Mutational analysis of a minibinder designed against an acylphosphatase

The target was an acylphosphatase from Candidatus Gottesmanbacteria, with the sequence MKRVRAHVFISGDVTGVGYRAWTVREATRLELKGWVRNADRNLVELVCEGAEDIVNKYIDICKNGPETSLVADIEVKWEKTGDDLAGFEIRY

The starting design was a helical minibinder of 94 residues, with the sequence SKEENLIRQALKKLTFLYLQYSMAGDAEKANEVVDKLADMIKKSKMAQEIFLKQLKALLEAYKAEGTGESKEKYELIKELRREMKKKAGLPDNQ

Predicted structure:
């Protein structure tokens, strides 16, 4: 099973609408490791690590977002996996 | 379904662009987005249903937030709904 790390930038009306908490719930359900933060107005940044097929599924889930969000674009940068992540949490 | 997700994503992107162009005062681009949304809604009952659900959720969230920017977005989404009723036959409530 190939493990991957995705560094993801999500733009849209995604700050202040419960998007981060929702991403944590979905990542936790999928047993993925990583973190999420509001990087700027209308920009959420996250890192997600796990099995390649699960990470790809998670990215697709993030494209939809909760009904209260308006995801406009997602950029994914693939990075080297590590052992520096435990759980999935919000960073400030 | 995959088709439903793609429609939802496209509608969300277009709605975001409508808000951004409207808030920037770019009426021409905002109207272009309205035309694209209208075309989608006229061609697909599924798109119409997803869009109505999306608009309801957005109006509730922006009203509950109640800040200056959220108030502006609330009014803009109400205007978008009015325009879509005119151009695409979008019903009022579901």
């Amino acid at each position: 099973m190939k493990r991957v790390r995705a560094h993801v930038f999500i733009s849209g009306d995604v700050t202040g609408v419960g998007y981060r908490a929702w991403t944590v719930r979905e990542a936790t359900r999928l047993e993925l490791k990583g973190w999420v933060r509001n990087a700027d107005r209308n920009l959420v940044e996250l890192v997600c690590e796990g099995a390649e097929d699960i990470v790809n599924k998670y990215i697709d889930i993030c494209k939809n977002g909760p009904e209260t969000s308006l995801v406009a674009d997602i950029e994914v940068k693939w990075e080297k996996t590590g052992d520096d992540l435990a759980g999935f949490e919000i960073r400030y | 379904s995959k088709e439903e997700n793609l429609i939802r994503q496209a509608l969300k992107k277009l709605t975001f662009l409508y808000l951004q162009y409207s808030m920037a005062g770019d009426a021409e681009k905002a109207n272009e987005v309205v035309d694209k949304l209208a075309d989608m809604i006229k061609k697909s009952k599924m798109a119409q249903e997803i869009f109505l659900k999306q608009l309801k959720a957005l109006l509730e969230a922006y009203k509950a937030e109640g800040t200056g920017e959220s108030k502006e977005k609330y009014e803009l989404i109400k205007e978008l709904r009015r325009e879509m009723k005119k151009k695409a036959g979008l019903p009022d409530n579901q």

The site centred on the target loop from Gly65 to Ser69 and the strand carrying Leu70 and Ala72. It was flanked by target Lys63 and Asn64 on one side and by Gly12, Asp13, Arg41 and Asn42 on the other. The binder met this surface with its first, third and fourth helices. All structures and binding outcomes were computed, and none came from a measurement. Each mutant was made from the best binder so far, called the baseline, and compared with it.

Relative to the starting design, the K12R/F16W mutant was predicted to bind far worse. Binder Lys12 had hydrogen bonded to the target backbone at Asn64, Pro66 and Ser69, whereas arginine reached the backbone at Asn64 and Gly65. Tryptophan at binder position 16 kept most of the phenylalanine's packing but lost target Asn42. Either larger side chain may have fitted poorly.

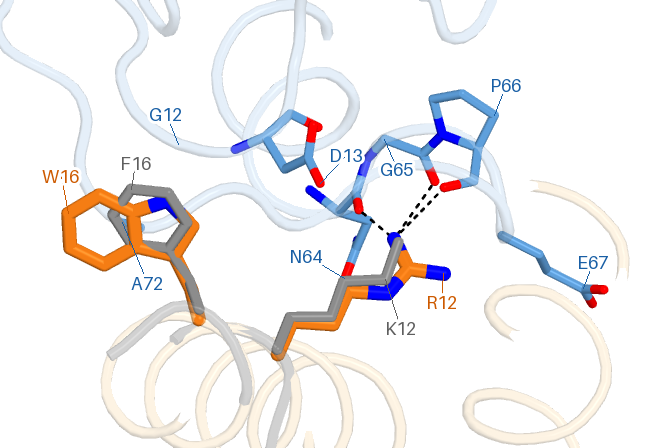
K12R and F16W, with old side chains in gray, new ones in orange and target residues, including Gly12, Asp13, Asn64 and Pro66, in blue. These views use one predicted model apiece and draw its polar contacts as dashes; a bond that most other predictions lack is treated as absent in the text.

Q9R with E65H made the modelled interaction stronger. Like the glutamine before it, binder Arg9 packed on target Lys63 and hydrogen bonded to Asn64, but it added a salt bridge and a backbone hydrogen bond to target Asp60. These plausibly outweighed the nearby positive charge of Lys63. Binder His65 only grazed target Gly16, so the arginine was the likelier contributor, although it was not tested alone. This mutant became the baseline.

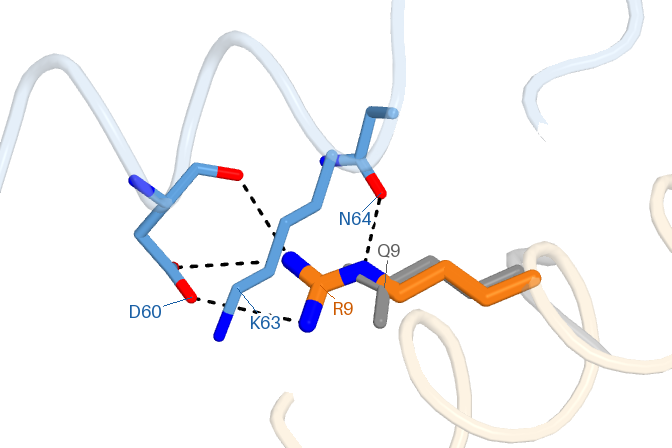
Q9R with target Asp60, Lys63 and Asn64.

With K12L and L58M, the binder was expected to grip the target far less well. It adopted a different pose, in which binder Leu12 lay against target Asp73 and binder Met58 brushed target Ala72, having left Leu70. Leucine cannot donate side-chain hydrogen bonds, so losing the lysine's hold on the target loop may have let the binder shift.

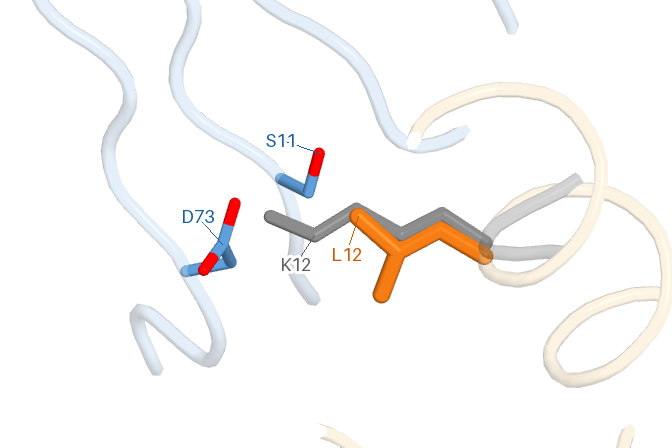
K12L with target Ser11 and Asp73, the old binder laid onto the new pose.

The N5D/R9E/L19K mutant bound far worse than the baseline, according to the prediction. Neither Asp5 nor Glu9 of the binder made a steady contact, and glutamate put a negative charge where arginine had paired with target Asp60. Binder Lys19 formed a salt bridge with target Asp13, but the one between binder Glu69 and target Arg41 disappeared.

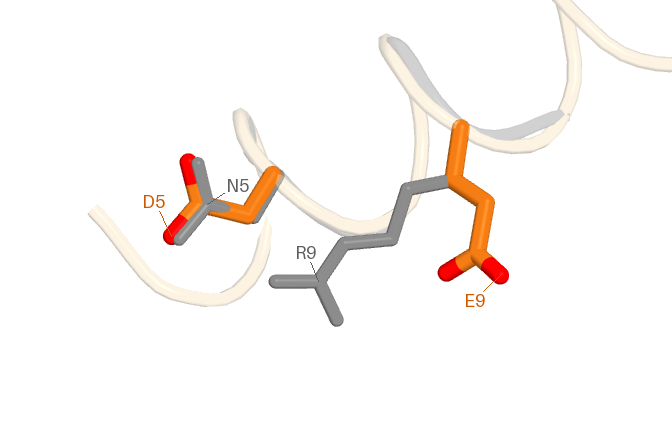
R9E and N5D, the old binder laid onto the new pose, with no target residue near enough to draw.

Introducing K12V and A57H greatly weakened predicted binding. The complex could not be modelled reliably, so the new contacts were unknown. Valine removed the amine that had bonded to the target loop, and histidine added bulk where binder Ala57 had rested on target Glu67. Either could have been responsible.

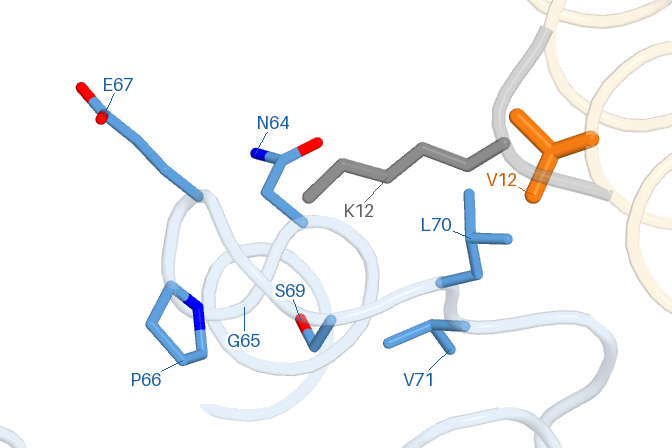
K12V with target residues including Asn64, Pro66, Ser69 and Leu70.

Set against the baseline, E28K was about equivalent in computed binding. This position in the binder's second helix made no steady target contact with either charge, which probably explained the tolerance. Binder Leu58 picked up packing on target Thr68, but the mutation was not carried forward.

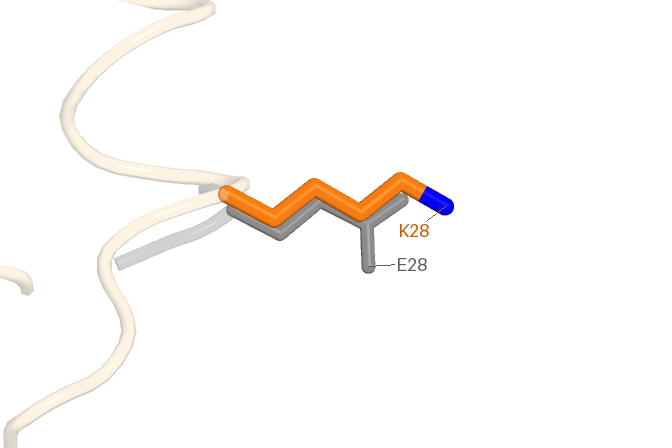
E28K, with no target residue near enough to draw.

Relative to the baseline, R9E with Q20R was predicted to bind far worse. Binder Glu9 still packed on target Lys63 but had none of the arginine's bonds to Asp60 and Asn64. Binder Arg20, like the glutamine it replaced, hardly reached target Asn42, and binder Phe16 lost its contact there. Charge reversal beside Asp60 was again a plausible cause.

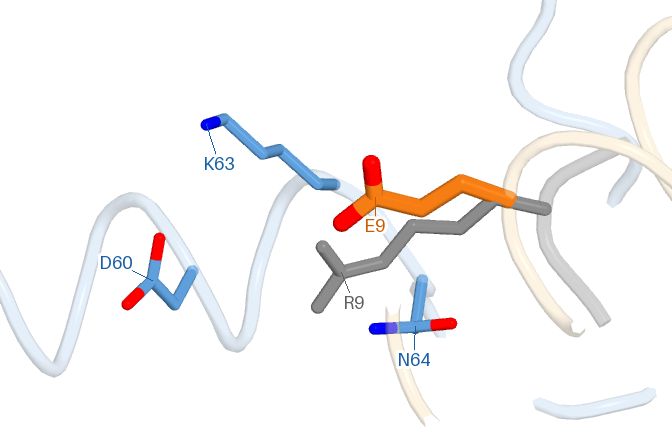
R9E with target Asp60, Lys63 and Asn64.

Together, F16W, A57R and K73N made the modelled interaction much weaker. Binder Arg57 turned a packing contact with target Glu67 into a salt bridge, while binder Asn73 gave up the lysine's salt bridge with target Asp13. The tryptophan again missed target Asn42. The new charge pair evidently did not offset the other changes.

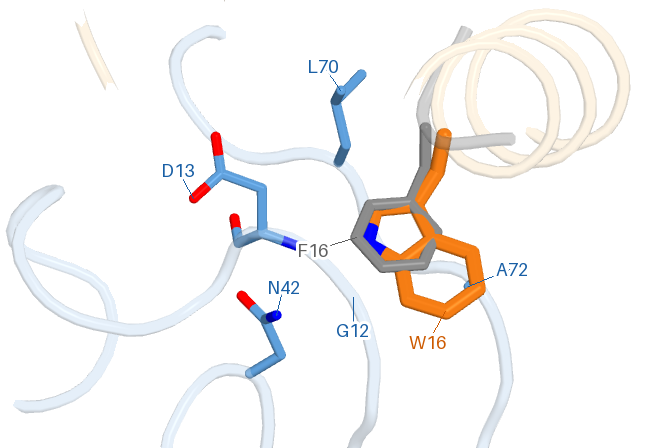
F16W with target Gly12, Asp13, Asn42, Leu70 and Ala72.

With R9M, K53I and A57H, the predicted grip was far poorer. Binder Met9 preserved the packing on target Lys63 but not the polar bonds to Asp60 and Asn64. Binder Ile53 lost the lysine's salt bridge with target Glu67, on which binder His57 packed as alanine had. Both acidic target residues thus lost a positive partner, a likely cost.

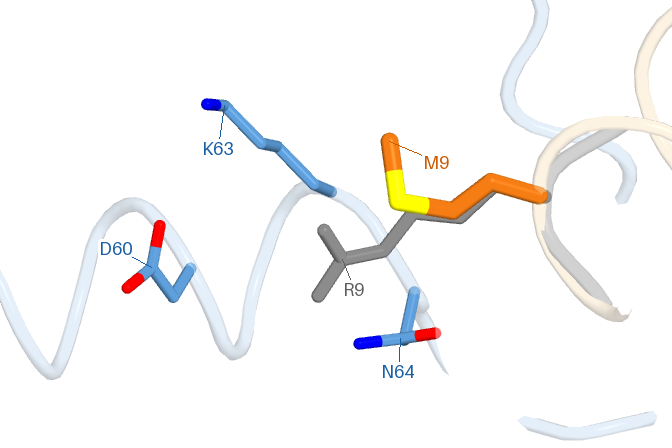
R9M with target Asp60, Lys63 and Asn64.

In the prediction, the R8M/A10E/A64E mutant bound better than the baseline. Binder Met8 packed on target Asn64, which the arginine had only skimmed. Positions 10 and 64 of the binder made no steady target contact before or after. The added packing may have helped, as may the more negative overall charge, but the effects could not be separated. All three mutations entered the baseline.

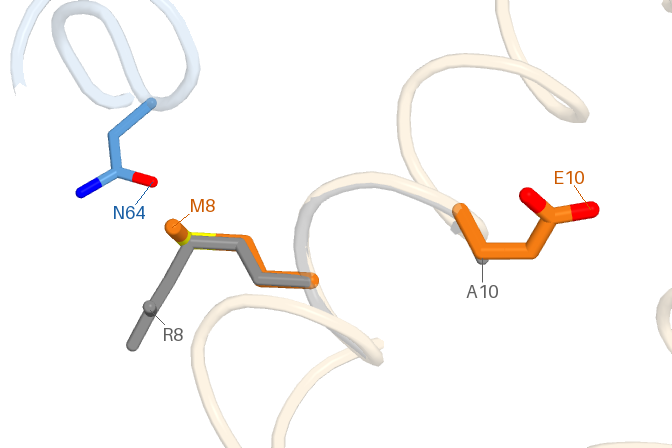
R8M and A10E with target Asn64.

Introducing Q54H and H65K weakened predicted binding. Binder His54 exchanged the glutamine's packing on target Leu70 for a hydrogen bond to the backbone of target Glu67, and binder Lys65 bonded to the backbone of target Gly16. Around target Asn64, binder Asn5 and Arg9 gained contacts while Met8 lost its own. The new hydrogen bonds may have been worth less than the lost packing.

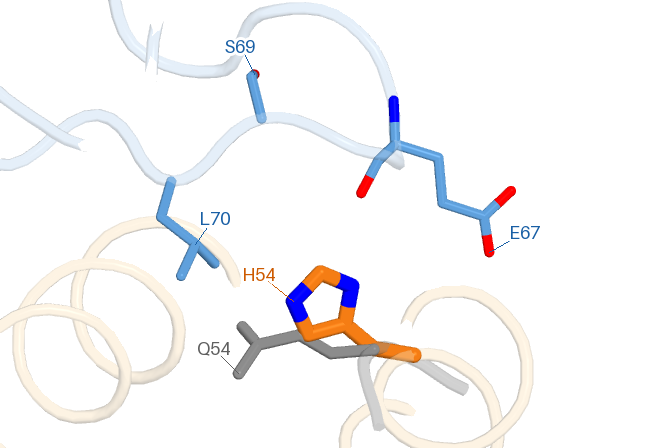
Q54H with target Glu67, Ser69 and Leu70.

Set against the baseline, F16Y/A57G/K73Q was far weaker in computed binding. Binder Tyr16 lost target Asn42, Gly57 scarcely met target Glu67, and Gln73 could not sustain the salt bridge with target Asp13. Binder Gln54 also came off target Leu70. Glycine tends to destabilize helices, which may have added to these losses.

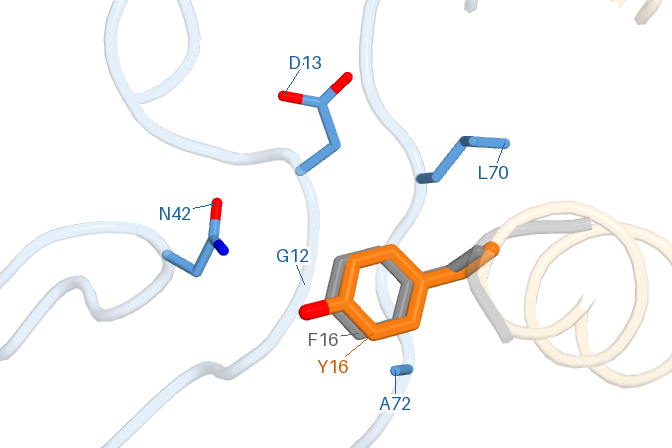
F16Y with target Gly12, Asp13, Asn42, Leu70 and Ala72.

Relative to the baseline, R9Q/E10A/F16Y was expected to bind far worse. The first two mutations restored starting residues. Binder Gln9 kept target Lys63 and Asn64 but lost Asp60, and Ala10 made no steady contact. With tyrosine at position 16, the binder again lost that residue's contact with target Asn42 and the packing of Gln54 on target Leu70, suggesting that the extra hydroxyl was poorly accommodated.

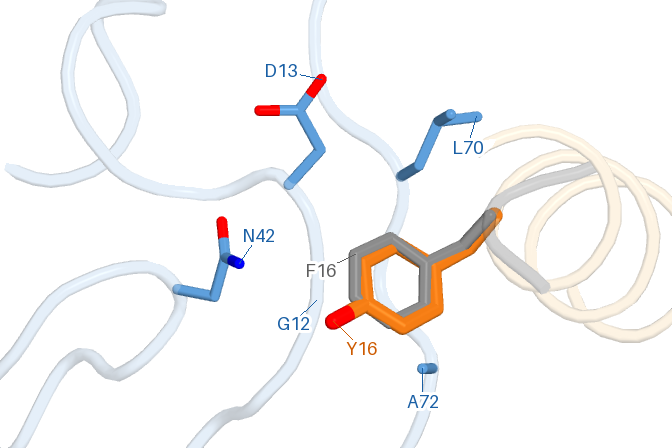
F16Y with target Gly12, Asp13, Asn42, Leu70 and Ala72.

F16H with H65N made the modelled interaction much weaker. The smaller, more polar ring of binder His16 kept target Gly12, Leu70 and Ala72 but lost Asp13 and Asn42, and binder Lys13 came off target Ala72. Binder Asn65 gained a hydrogen bond to the backbone of target Gly16, and binder Lys73 gained packing on target Asp13. These apparently did not make up for the reduced coverage.

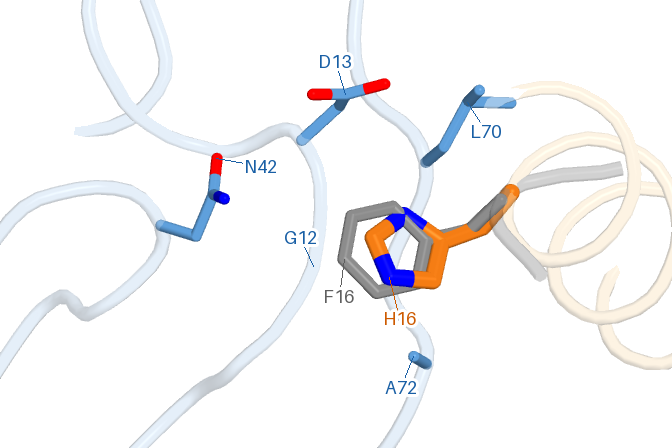
F16H with target Gly12, Asp13, Asn42, Leu70 and Ala72.

With K13F and Y62F, the binder was predicted to hold the target far less firmly. Binder Phe13 packed on target Ala72 just as lysine had, while binder Phe62 lacked the hydroxyl that had hydrogen bonded to target Asp13. Packing of binder Phe16 on target Asn42 and of binder Gln54 on target Leu70 also vanished. The missing hydroxyl was the most direct explanation, though it was not isolated.

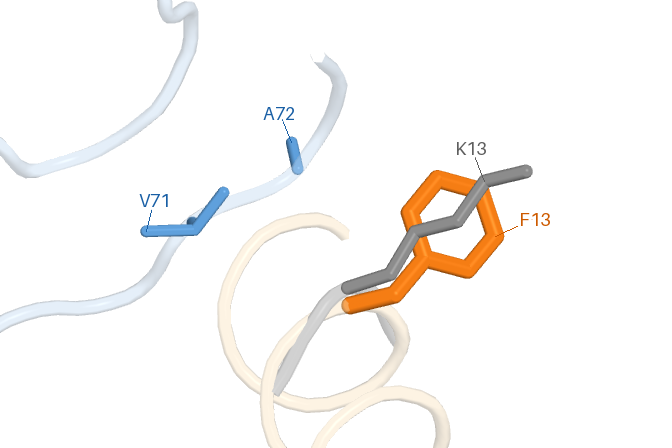
K13F with target Val71 and Ala72.

According to the prediction, the L58V mutant bound better than the baseline. Valine, in the binder's third helix, packed on target Thr68 and Leu70 as leucine had, and binder Phe16 lost its contact with Leu70. The contacts did not explain the gain, although a shorter side chain may have let the helix sit more comfortably. As the only mutation, L58V could be credited, and it joined the baseline.

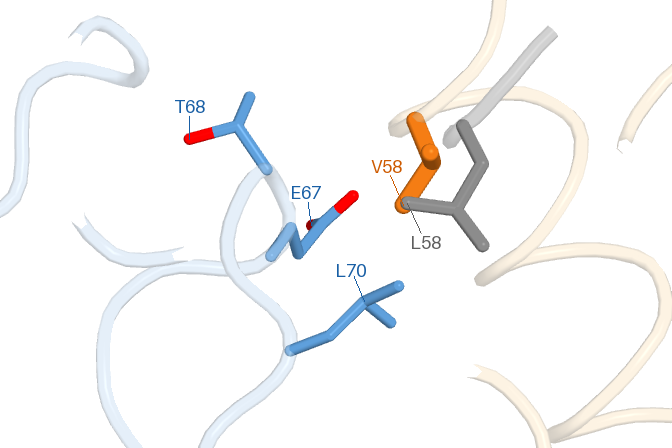
L58V with target Glu67, Thr68 and Leu70.

Introducing R9V and K73Q greatly reduced predicted binding. Binder Val9 retained only the packing on target Lys63, and binder Gln73 made no steady contact. The salt bridges to target Asp60 and Asp13, on opposite flanks of the site, were therefore lost together, which probably accounted for the decline.

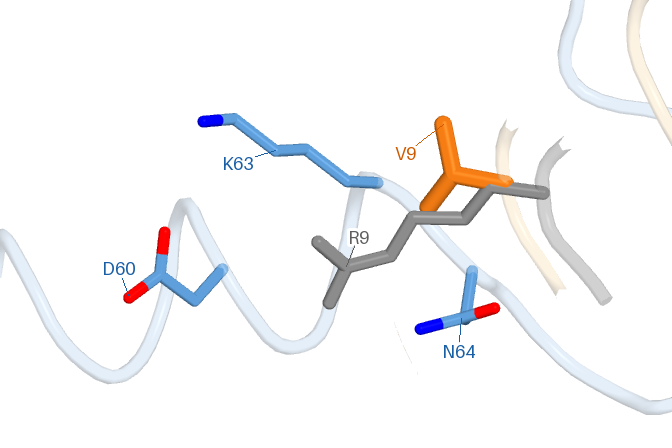
R9V with target Asp60, Lys63 and Asn64.

Set against the baseline, R9K/T15L was far weaker in computed binding. Although still positive, binder Lys9 lost target Asp60 and only brushed Asn64 and Val71. Binder Leu15 packed on target Leu70 as threonine had, while binder Lys12 lost its packing on target Ser69. The reach and multiple hydrogen-bond donors of arginine may have mattered beyond its charge, though the bulkier leucine could also have interfered.

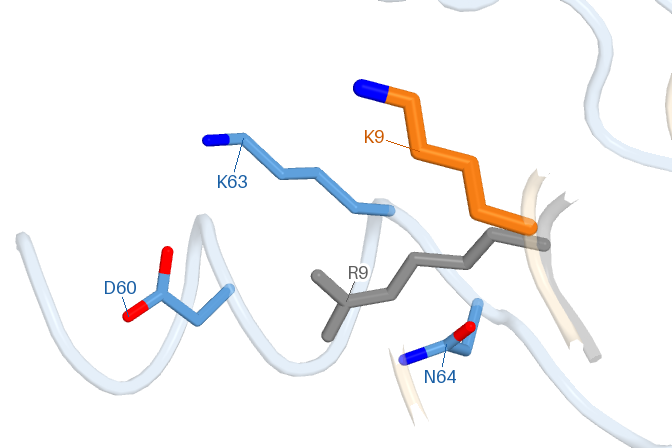
R9K with target Asp60, Lys63 and Asn64.

Relative to the baseline, K12R/F16N/A61S was predicted to bind far worse. No dependable pose emerged. The mutations replaced the lysine that bonded to the target loop, the aromatic ring that covered target Gly12 and Ala72, and the alanine that rested on target Thr68, and their effects could not be told apart.

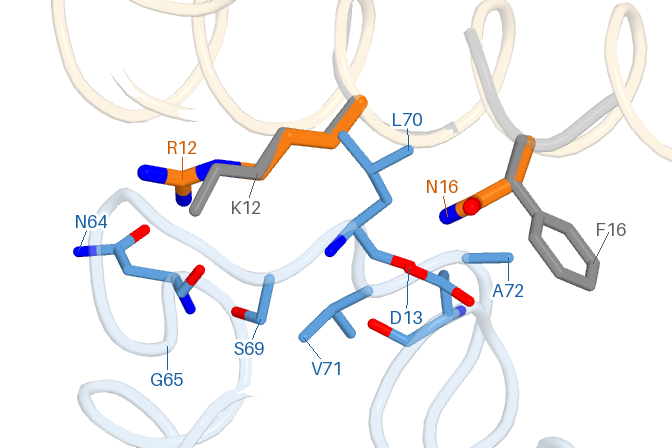
K12R and F16N with target residues including Asp13, Asn64, Ser69 and Ala72, the mutant laid onto the earlier design's pose.

The best design overall carried R8M, Q9R, A10E, L58V, A64E and E65H. It had a confidently modelled interface and was predicted to bind far better than the starting design. Its sequence was SKEENLIMRELKKLTFLYLQYSMAGDAEKANEVVDKLADMIKKSKMAQEIFLKQLKAVLEAYKEHGTGESKEKYELIKELRREMKKKAGLPDNQ

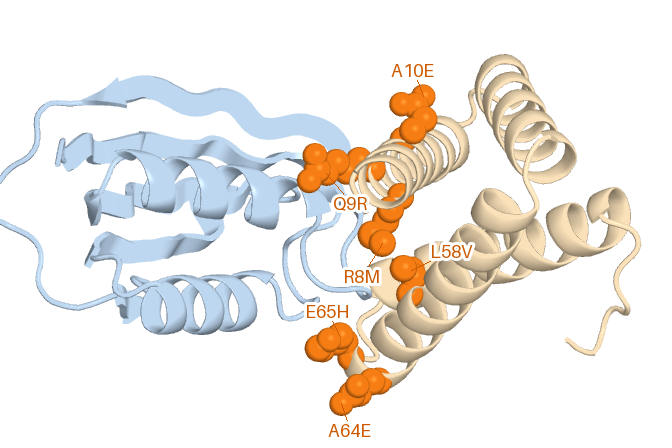
The final complex, with the target in pale blue, the binder in pale orange and side chains that differ from the start as orange spheres.

Overall, the predictions favored three anchors in the binder's first helix: Arg9 pairing with target Asp60, Lys12 donating hydrogen bonds to the target backbone at Asn64, Pro66 and Ser69, and Phe16 covering target Gly12, Asp13, Asn42 and Ala72. Every mutant that replaced one of these fared far worse, even with similar side chains, although each also carried other mutations.

The models further favored compact side chains against the target's Glu67 to Leu70 stretch, namely binder Ala57, Ala61 and Val58, with valine preferred to leucine. Binder Thr15 and Gln54 completed the packing on target Leu70. Target Asp13 was well served by a hydroxyl at binder position 62 and a positive charge at 73, and target Arg41 by an acidic residue at binder position 69. The changes to avoid, on these predictions, were removing the partners of target Asp60 and Asp13, making binder position 12 hydrophobic, altering the ring at position 16, and giving up established contacts for a new polar bond elsewhere.